# Mutating a minibinder against a WG repeat protein

The target is a WG repeat-containing protein from Bacteroidota, possibly a single domain of it.

Target sequence: ANYSKIGKFNEIENGLALVKSIVGTYGLIDKNGKEVVPANYSKIGKFNEIENGLALVKSIVGTYGFIDKKGNEIIEPIYSLKQIESKQYKIVEK

The binder has 69 residues and three helices.

Starting design: SEERRRITAFARNEGIRVLREAKEEEARSGASKEEIERAVRRRLEEIARRYDVPPYVVDAFAREYASLN

Here is the predicted structure of the unmutated complex.
């Protein structure tokens, strides 16, 4: 895939770099250049800031969710910022 | 909610691709950005009807395209 920008590895997460697509959305690639998180988000936060092992993501329509380091949407990006701030989502422990 | 899930599906399956294809077409063709913006909106509206998503979703994606250089 073609990216307009490639960030530094190990900044957002060990072994990963933030990438920006030609349409301004963000994803993550690994050190081999493999797309771990497709460039589908208007914003990807740093891992471990809000939930351990997860990064906050923002959709183009302005809703929020969380992804894990493998790119799985652990919390679907369907929540408002207020819902995130008030923890109106559940993470199922495994 | 069901509406939020439809919006997520719209974005994941179609909306981002529409924007990418339009940007690539802009780079290849002699069409003006305004012509492509109108085509993008029409295409997004058609898809939004199939996904039964509200108009603000189309507006969000159209605005995203219009803001690109």
């Amino acid at each position: 895939a073609n990216y307009s920008k490639i960030g530094k590895f190990n900044e957002i997460e060990n072994g990963l770099a933030l990438v920006k697509s030609i349409v301004g959305t963000y994803g993550l690639i690994d050190k081999n250049g493999k797309e771990v998180v497709p460039a589908n988000y208007s914003k990807i936060g740093k891992f471990n800031e809000i939930e351990n092992g997860l990064a906050l993501v923002k959709s183009i329509v302005g809703t929020y969710g969380f992804i894990d380091k493998k790119g799985n949407e652990i919390i679907e990006p369907i929540y408002s910022l207020k819902q995130i701030e008030s923890k109106q989502y559940k993470i199922v422990e495994k | 909610s069901e509406e939020r899930r439809r919006i997520t599906a719209f974005a994941r399956n179609e909306g981002i691709r529409v924007l990418r294809e339009a940007k690539e077409e802009e780079a290849r063709s002699g069409a003006s950005k305004e012509e492509i913006e109108r085509a993008v909106r029409r295409r997004l509206e058609e898809i939004a009807r199939r996904y039964d998503v509200p108009p603000y979703v189309v507006d969000a994606f159209a605005r995203e395209y219009a803001s690109l250089n």

The target site combines loop residues, including hydrophobic Ile22, Val23, Ile60, Val61 and Ile78 and acidic Glu73 and Glu76, with strand residues such as Gly24, Asn40 and Thr63.

All structures and binding outcomes here are computed, and none is measured. Each mutant is compared with the baseline, the best design so far. Residues belong to the binder unless marked as the target's.

## Mutant 1

Q: Arg12 grazes target Glu73, and Phe61 rests on target Ile60 and Val61. How is Arg12Trp with Phe61Leu expected to bind?

A: Likely worse than the baseline. No reliable pose emerges, and neither mutation can be singled out.

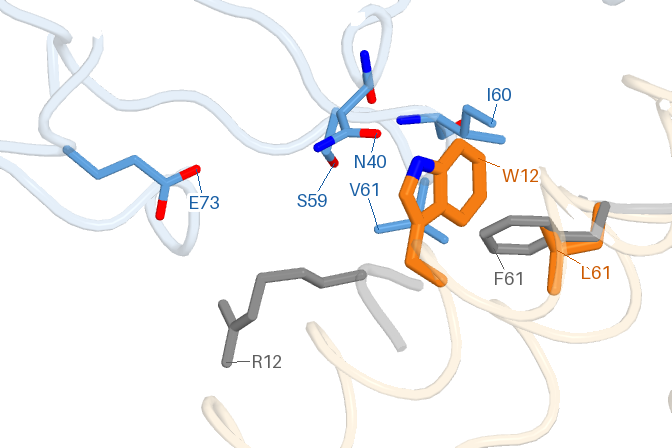
Phe61Leu and Arg12Trp overlaid on the baseline pose, with old side chains gray, new ones orange, and target residues, including Ile60, Val61 and Glu73, blue. Only one of the repeated predictions is pictured each time, with dashes for its possible hydrogen bonds; the text counts only contacts that most of the models share.

## Mutant 2

Q: Lys23 lies against target Ile22, and Phe61 against target Ile60 and Val61. Does Lys23Leu with Phe61Tyr make the binder less sticky?

A: Yes, it is predicted to be less sticky. Its placement is uncertain, so contacts cannot explain why.

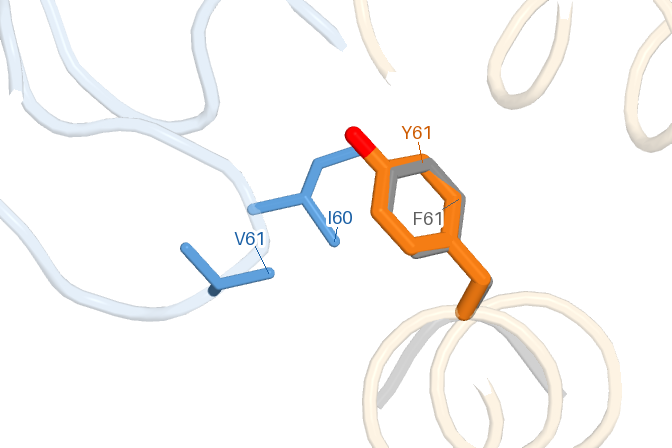
Phe61Tyr beside target Ile60 and Val61.

## Mutant 3

Q: Arg4, early in helix 1, contacts target Ile78. Does Arg4Leu lose or gain affinity?

A: Neither: predicted affinity is about the same, and the baseline stays. The pose is unresolved, but arginine's charge seems dispensable here.

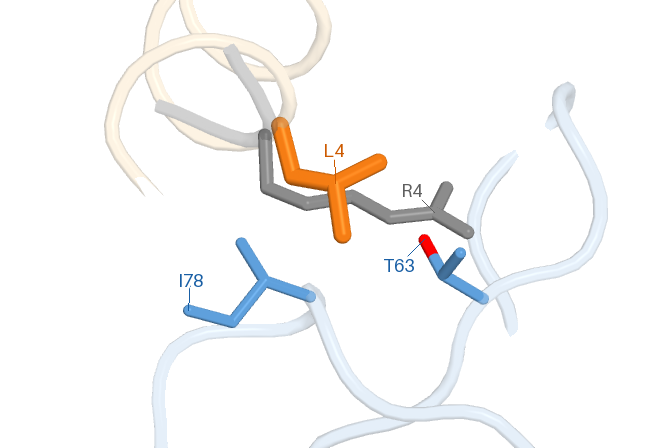
Arg4Leu beside target Thr63 and Ile78.

## Mutant 4

Q: Arg12, in helix 1, only brushes target Glu73. Is Arg12Glu an improvement?

A: No, it is a predicted step backward. Repulsion between the glutamates is plausible, though no dependable pose shows it.

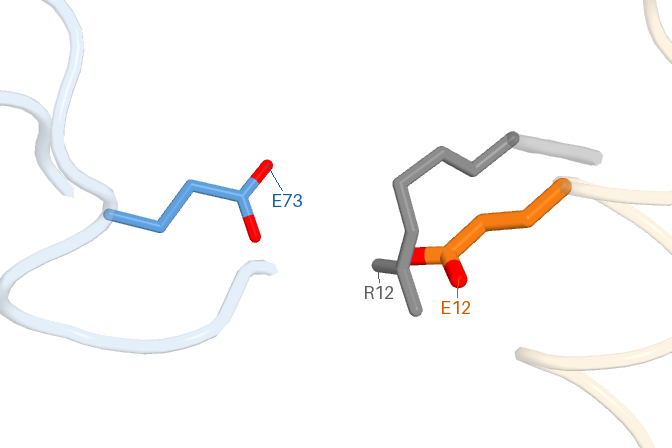
Arg12Glu beside target Glu73.

## Mutant 5

Q: Arg20 skims target Ile22 and Val23, while Phe61 meets target Ile60 and Val61. Does Arg20Trp with Phe61Gln impair binding?

A: Yes, modelled binding is impaired, with no settled pose. Polar glutamine may suit the hydrophobic loop poorly, but tryptophan could also be responsible.

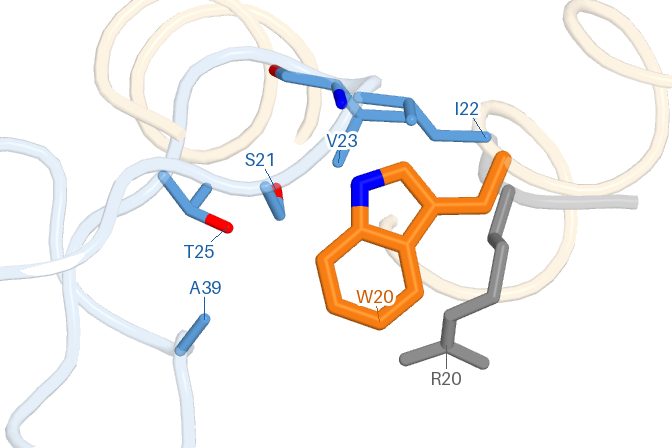
Arg20Trp overlaid on the baseline pose near target Ile22 and Val23.

## Mutant 6

Q: Glu64, in helix 3, scarcely reaches target Val23, Gly24 and Ile60. What is expected of Glu64Gln?

A: Binding is predicted to improve greatly, making this the baseline. Gln64 hydrogen-bonds to the backbone of target Val23 and rests against target Ile60. The likely reason is that its amide can donate a hydrogen bond to a backbone carbonyl, which charged glutamate cannot.

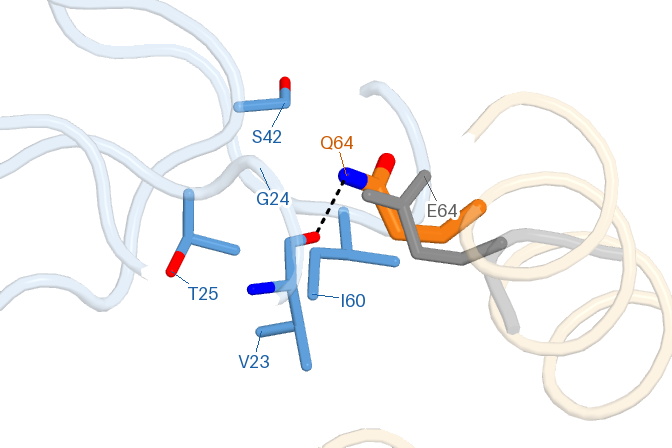
Glu64Gln beside target Val23, Gly24 and Ile60.

## Mutant 7

Q: In helix 1, Arg4 touches target Ile78, and Ile16 touches target Asn40 and Ile60. Does Arg4Trp with Ile16Leu make the binder less sticky?

A: No, it is predicted to be stickier, and both mutations carry forward. Leu16 keeps the same partners, while Trp4 spreads over target Ser59, Glu76, Pro77 and Ile78 and hydrogen-bonds to target Glu73. The broad ring may supply the gain, but it is not tested alone, and other contacts shift too.

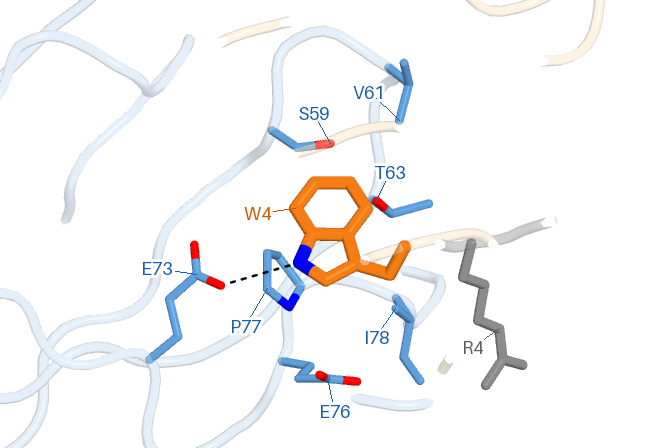
Arg4Trp beside target Ser59, Glu73, Glu76, Pro77 and Ile78.

## Mutant 8

Q: Leu19 sits against target Val23, and Phe61 against target Ile60. Does Leu19Glu with Phe61Tyr lose or gain affinity?

A: It loses a great deal of predicted affinity and has no trustworthy pose. Placing a charge against valine may be costly, though tyrosine could contribute.

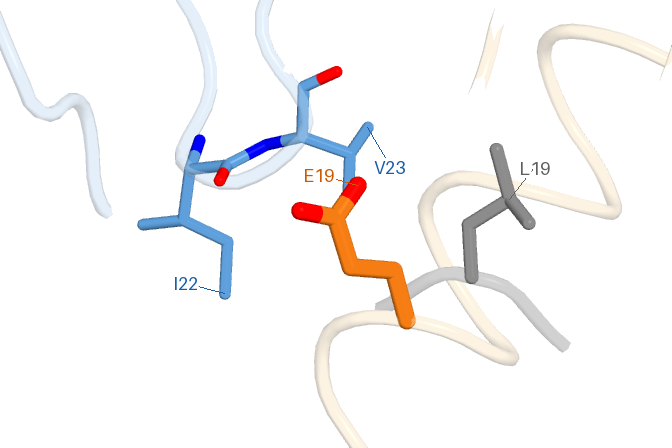
Leu19Glu overlaid on the baseline pose near target Ile22 and Val23.

## Mutant 9

Q: Glu24 grazes target Ile22, and Leu68, in the binder's tail, contacts target Val23. Is Glu24Asp with Leu68Met an improvement?

A: No, computed binding is worse. Both replacements keep the same partners, leaving the decline unexplained.

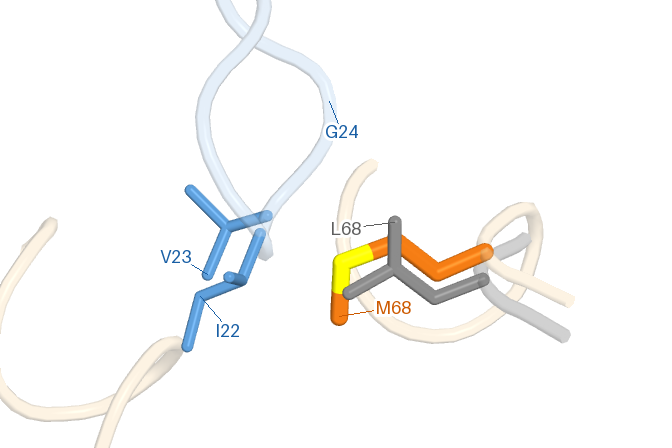
Leu68Met beside target Ile22, Val23 and Gly24.

## Mutant 10

Q: Tyr56 and Val57, in helix 3, both lean on target Val61. Does Tyr56Leu with Val57Arg impair binding?

A: Yes, predicted binding is severely impaired. The pose is uncertain, but a long, charged arginine may fit badly where valine met valine. Its effect cannot be separated from leucine's.

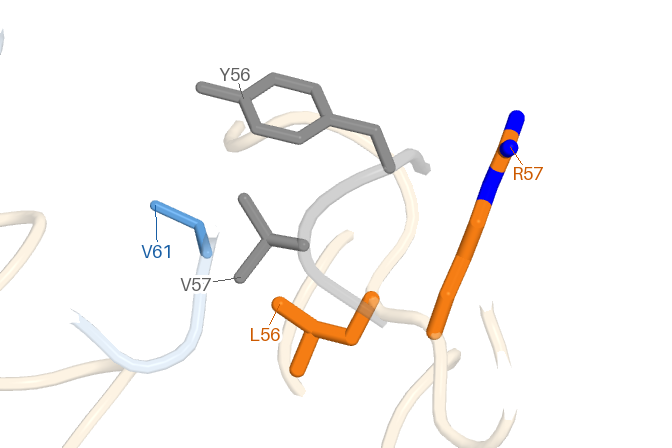
Tyr56Leu and Val57Arg overlaid on the baseline pose near target Val61.

## Mutant 11

Q: Gln64 hydrogen-bonds to the backbone of target Val23. How is Gln64Arg expected to compare?

A: Binding is predicted to weaken. Arg64 bonds to the backbone of target Val23 and Gly24 and touches target Thr25 and Ile60, but binder Leu16 and Ala60 lose target Ile60. The longer side chain may win its contacts at the expense of neighboring packing.

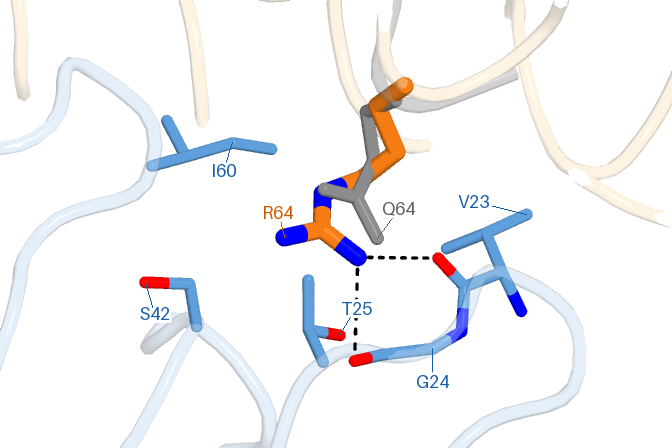
Gln64Arg beside target Val23, Gly24, Thr25 and Ile60.

## Mutant 12

Q: Leu16 contacts target Asn40 and Ile60, and binder Ala60 nestles against target Ile60 and Val61. Does Leu16Ile with Ala60Glu reduce stickiness?

A: Yes, sharply, according to the prediction. Ile16 keeps only target Ile60, Glu60 keeps only target Val61, and Trp4 loses its hydrogen bond. A larger, charged residue against the hydrophobic loop is a plausible cause, though not an isolated one.

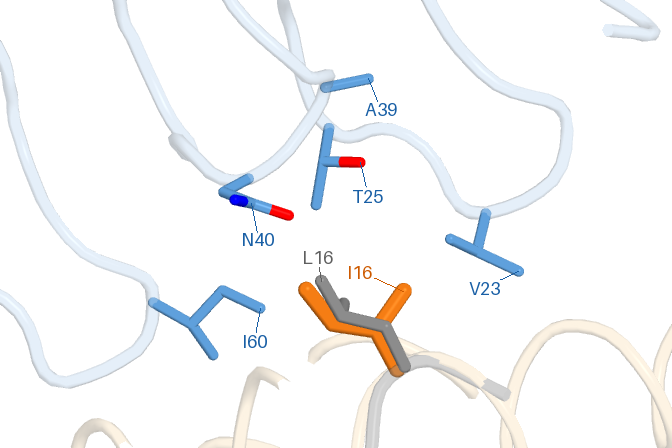
Leu16Ile beside target Asn40 and Ile60.

## Mutant 13

Q: Leu16 and Phe61 share target Ile60, and Leu16 also meets target Asn40. Does Leu16Ile with Phe61Arg lose or gain affinity?

A: Predicted affinity falls steeply, with no reliable pose. Charge may again be unwelcome at this loop, but mutant 12 also carries Leu16Ile, which could matter in both.

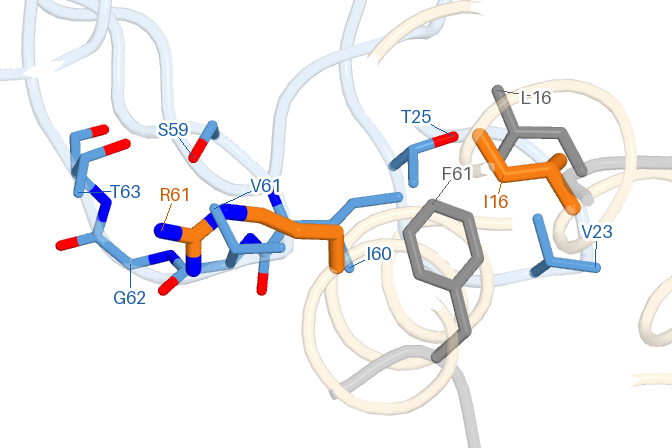
Leu16Ile and Phe61Arg overlaid on the baseline pose near target Ile60 and Val61.

## Mutant 14

Q: Trp4 covers target Ser59, Glu76, Pro77 and Ile78 and bonds to target Glu73, while Val57 touches target Val61. Is Trp4Lys with Val57Met an improvement?

A: No, it is a large predicted step backward. Met57 still meets target Val61, but Lys4 retains only target Ile78, and Ser1 loses a backbone hydrogen bond to target Glu76. Losing the ring's broad surface probably contributes.

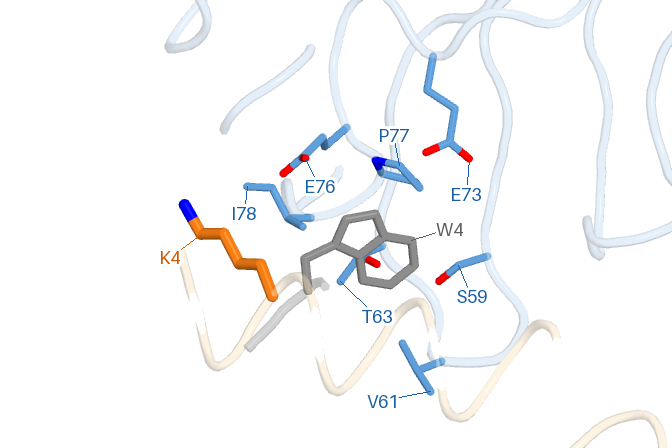
Trp4Lys beside target Glu73, Glu76, Pro77 and Ile78.

## Mutant 15

Q: Leu19, in helix 1, rests on target Val23. Does Leu19Ile impair binding?

A: Yes, modelled binding is impaired. Ile19 keeps that contact, but Lys23 loses target Ile22. Branching nearer the backbone may disturb the local fit.

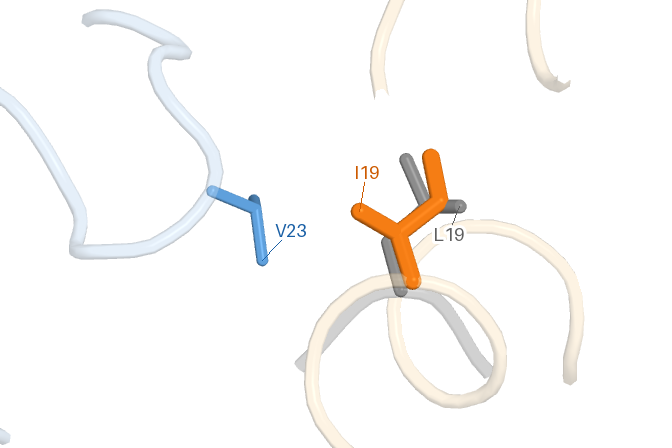
Leu19Ile beside target Val23.

## Mutant 16

Q: In helix 3, Tyr56 contacts target Val61, while Arg63 has no lasting target partner. What is expected of Tyr56Phe with Arg63Glu?

A: Binding is predicted to improve, and both join the baseline. Phe56 only brushes target Val61, and Glu63 finds no steady partner. Trp4 trades target Ser59 and Glu73 for target Val61 and Thr63, while Gln64 regains target Ile60. The benefit may therefore be indirect.

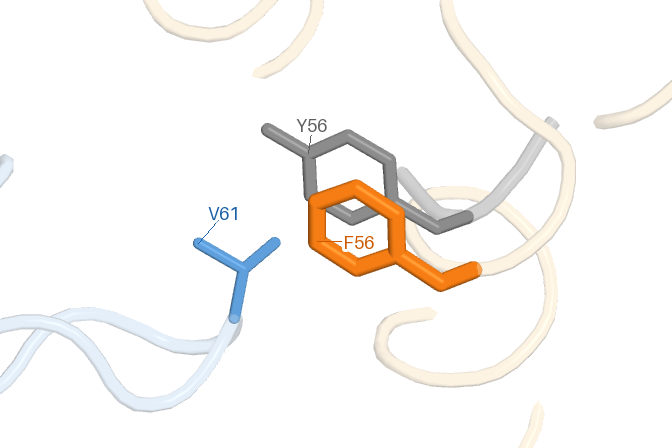
Tyr56Phe beside target Val61.

## Mutant 17

Q: Binder Ala39, in helix 2, makes no stable target contact, while Phe61 lies on target Ile60 and Val61. Does Ala39Arg with Phe61Val make the binder less sticky?

A: No, it is predicted to be stickier, and both are kept. Arg39 has no steady target partner, and the new valine hardly reaches target Ile60. However, Ala11 now meets that isoleucine, and Arg5 forms a salt bridge with target Glu76, while some other contacts lapse. A smaller residue 61 may let helix 1 settle differently.

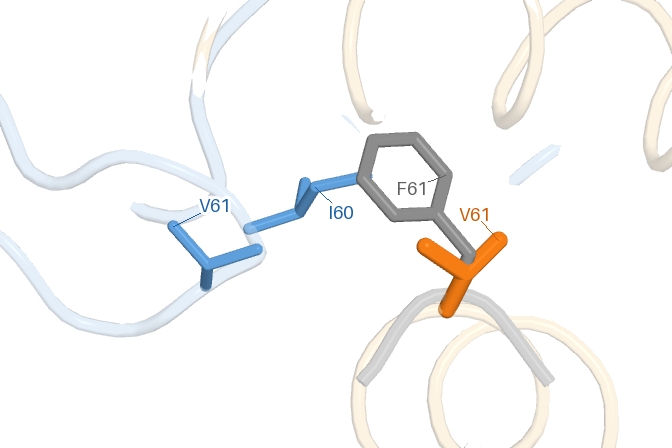
Phe61Val beside target Ile60 and Val61.

## Mutant 18

Q: Arg12 now touches target Asn40 and forms a salt bridge with target Glu73. Does Arg12Glu lose or gain affinity here?

A: It loses predicted affinity. Glu12 still touches target Asn40 but sits near target Glu73, probably turning attraction into repulsion, consistent with mutant 4.

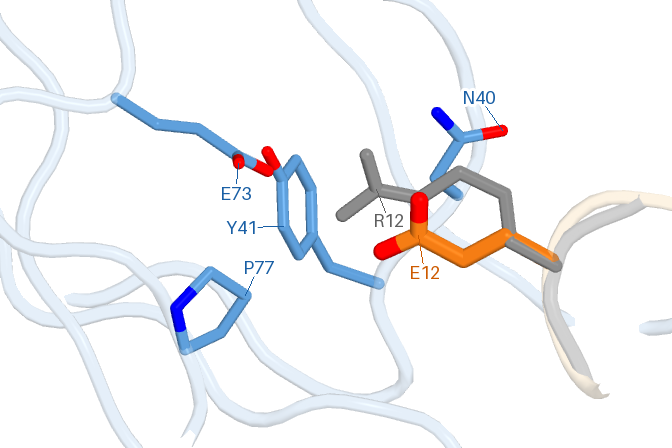
Arg12Glu beside target Asn40 and Glu73.

## Mutant 19

Q: Leu19 contacts target Val23, and Gln64 bonds to the backbone of target Val23 and Gly24. Is Leu19Phe with Gln64Ala an improvement?

A: No, predicted binding is far worse. Both new residues touch target Ile60, and Phe19 keeps target Val23, but Leu68 loses it. Alanine cannot make glutamine's hydrogen bonds, a likely cost, though phenylalanine's bulk may also hurt.

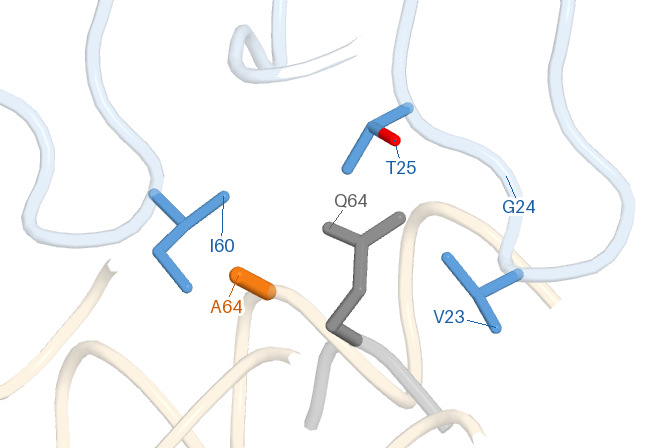
Gln64Ala beside target Val23, Gly24 and Ile60.

## What this target wants

The best predicted binder is mutant 17, far ahead of the start. It carries Arg4Trp, Ile16Leu, Ala39Arg, Tyr56Phe, Phe61Val, Arg63Glu and Glu64Gln.

Final design: SEEWRRITAFARNEGLRVLREAKEEEARSGASKEEIERRVRRRLEEIARRYDVPPFVVDAVAEQYASLN

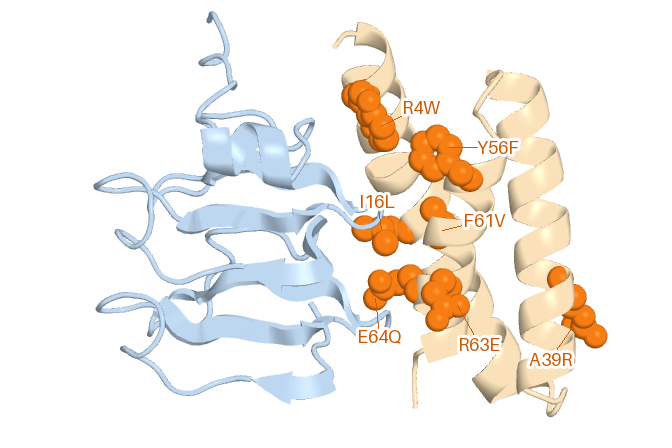
The final complex, with the target pale blue, the binder pale orange and side chains changed from the start as orange spheres.

The predictions most clearly favor glutamine at binder position 64, hydrogen-bonding to the backbone of target Val23 and Gly24. They also favor leucine at 19 against target Val23 and arginine at 12 opposite target Glu73. Paired mutations suggest tryptophan at 4 over target Thr63 and Ile78, with leucine at 16 and a small alanine at 60 against the target's Ile60–Val61 loop. Binder position 61 need not be aromatic. Arg5, Ile7, Ala11, Arg20, Lys23 and Leu68 complete the modelled interface.

The predictions disfavor glutamate at 12, glutamate or arginine at 64, and even the conservative isoleucine at 19. New charges facing the hydrophobic loops also look best avoided: every mutant placing one at 19, 57, 60 or 61 is predicted to bind far worse, although each carries a second mutation.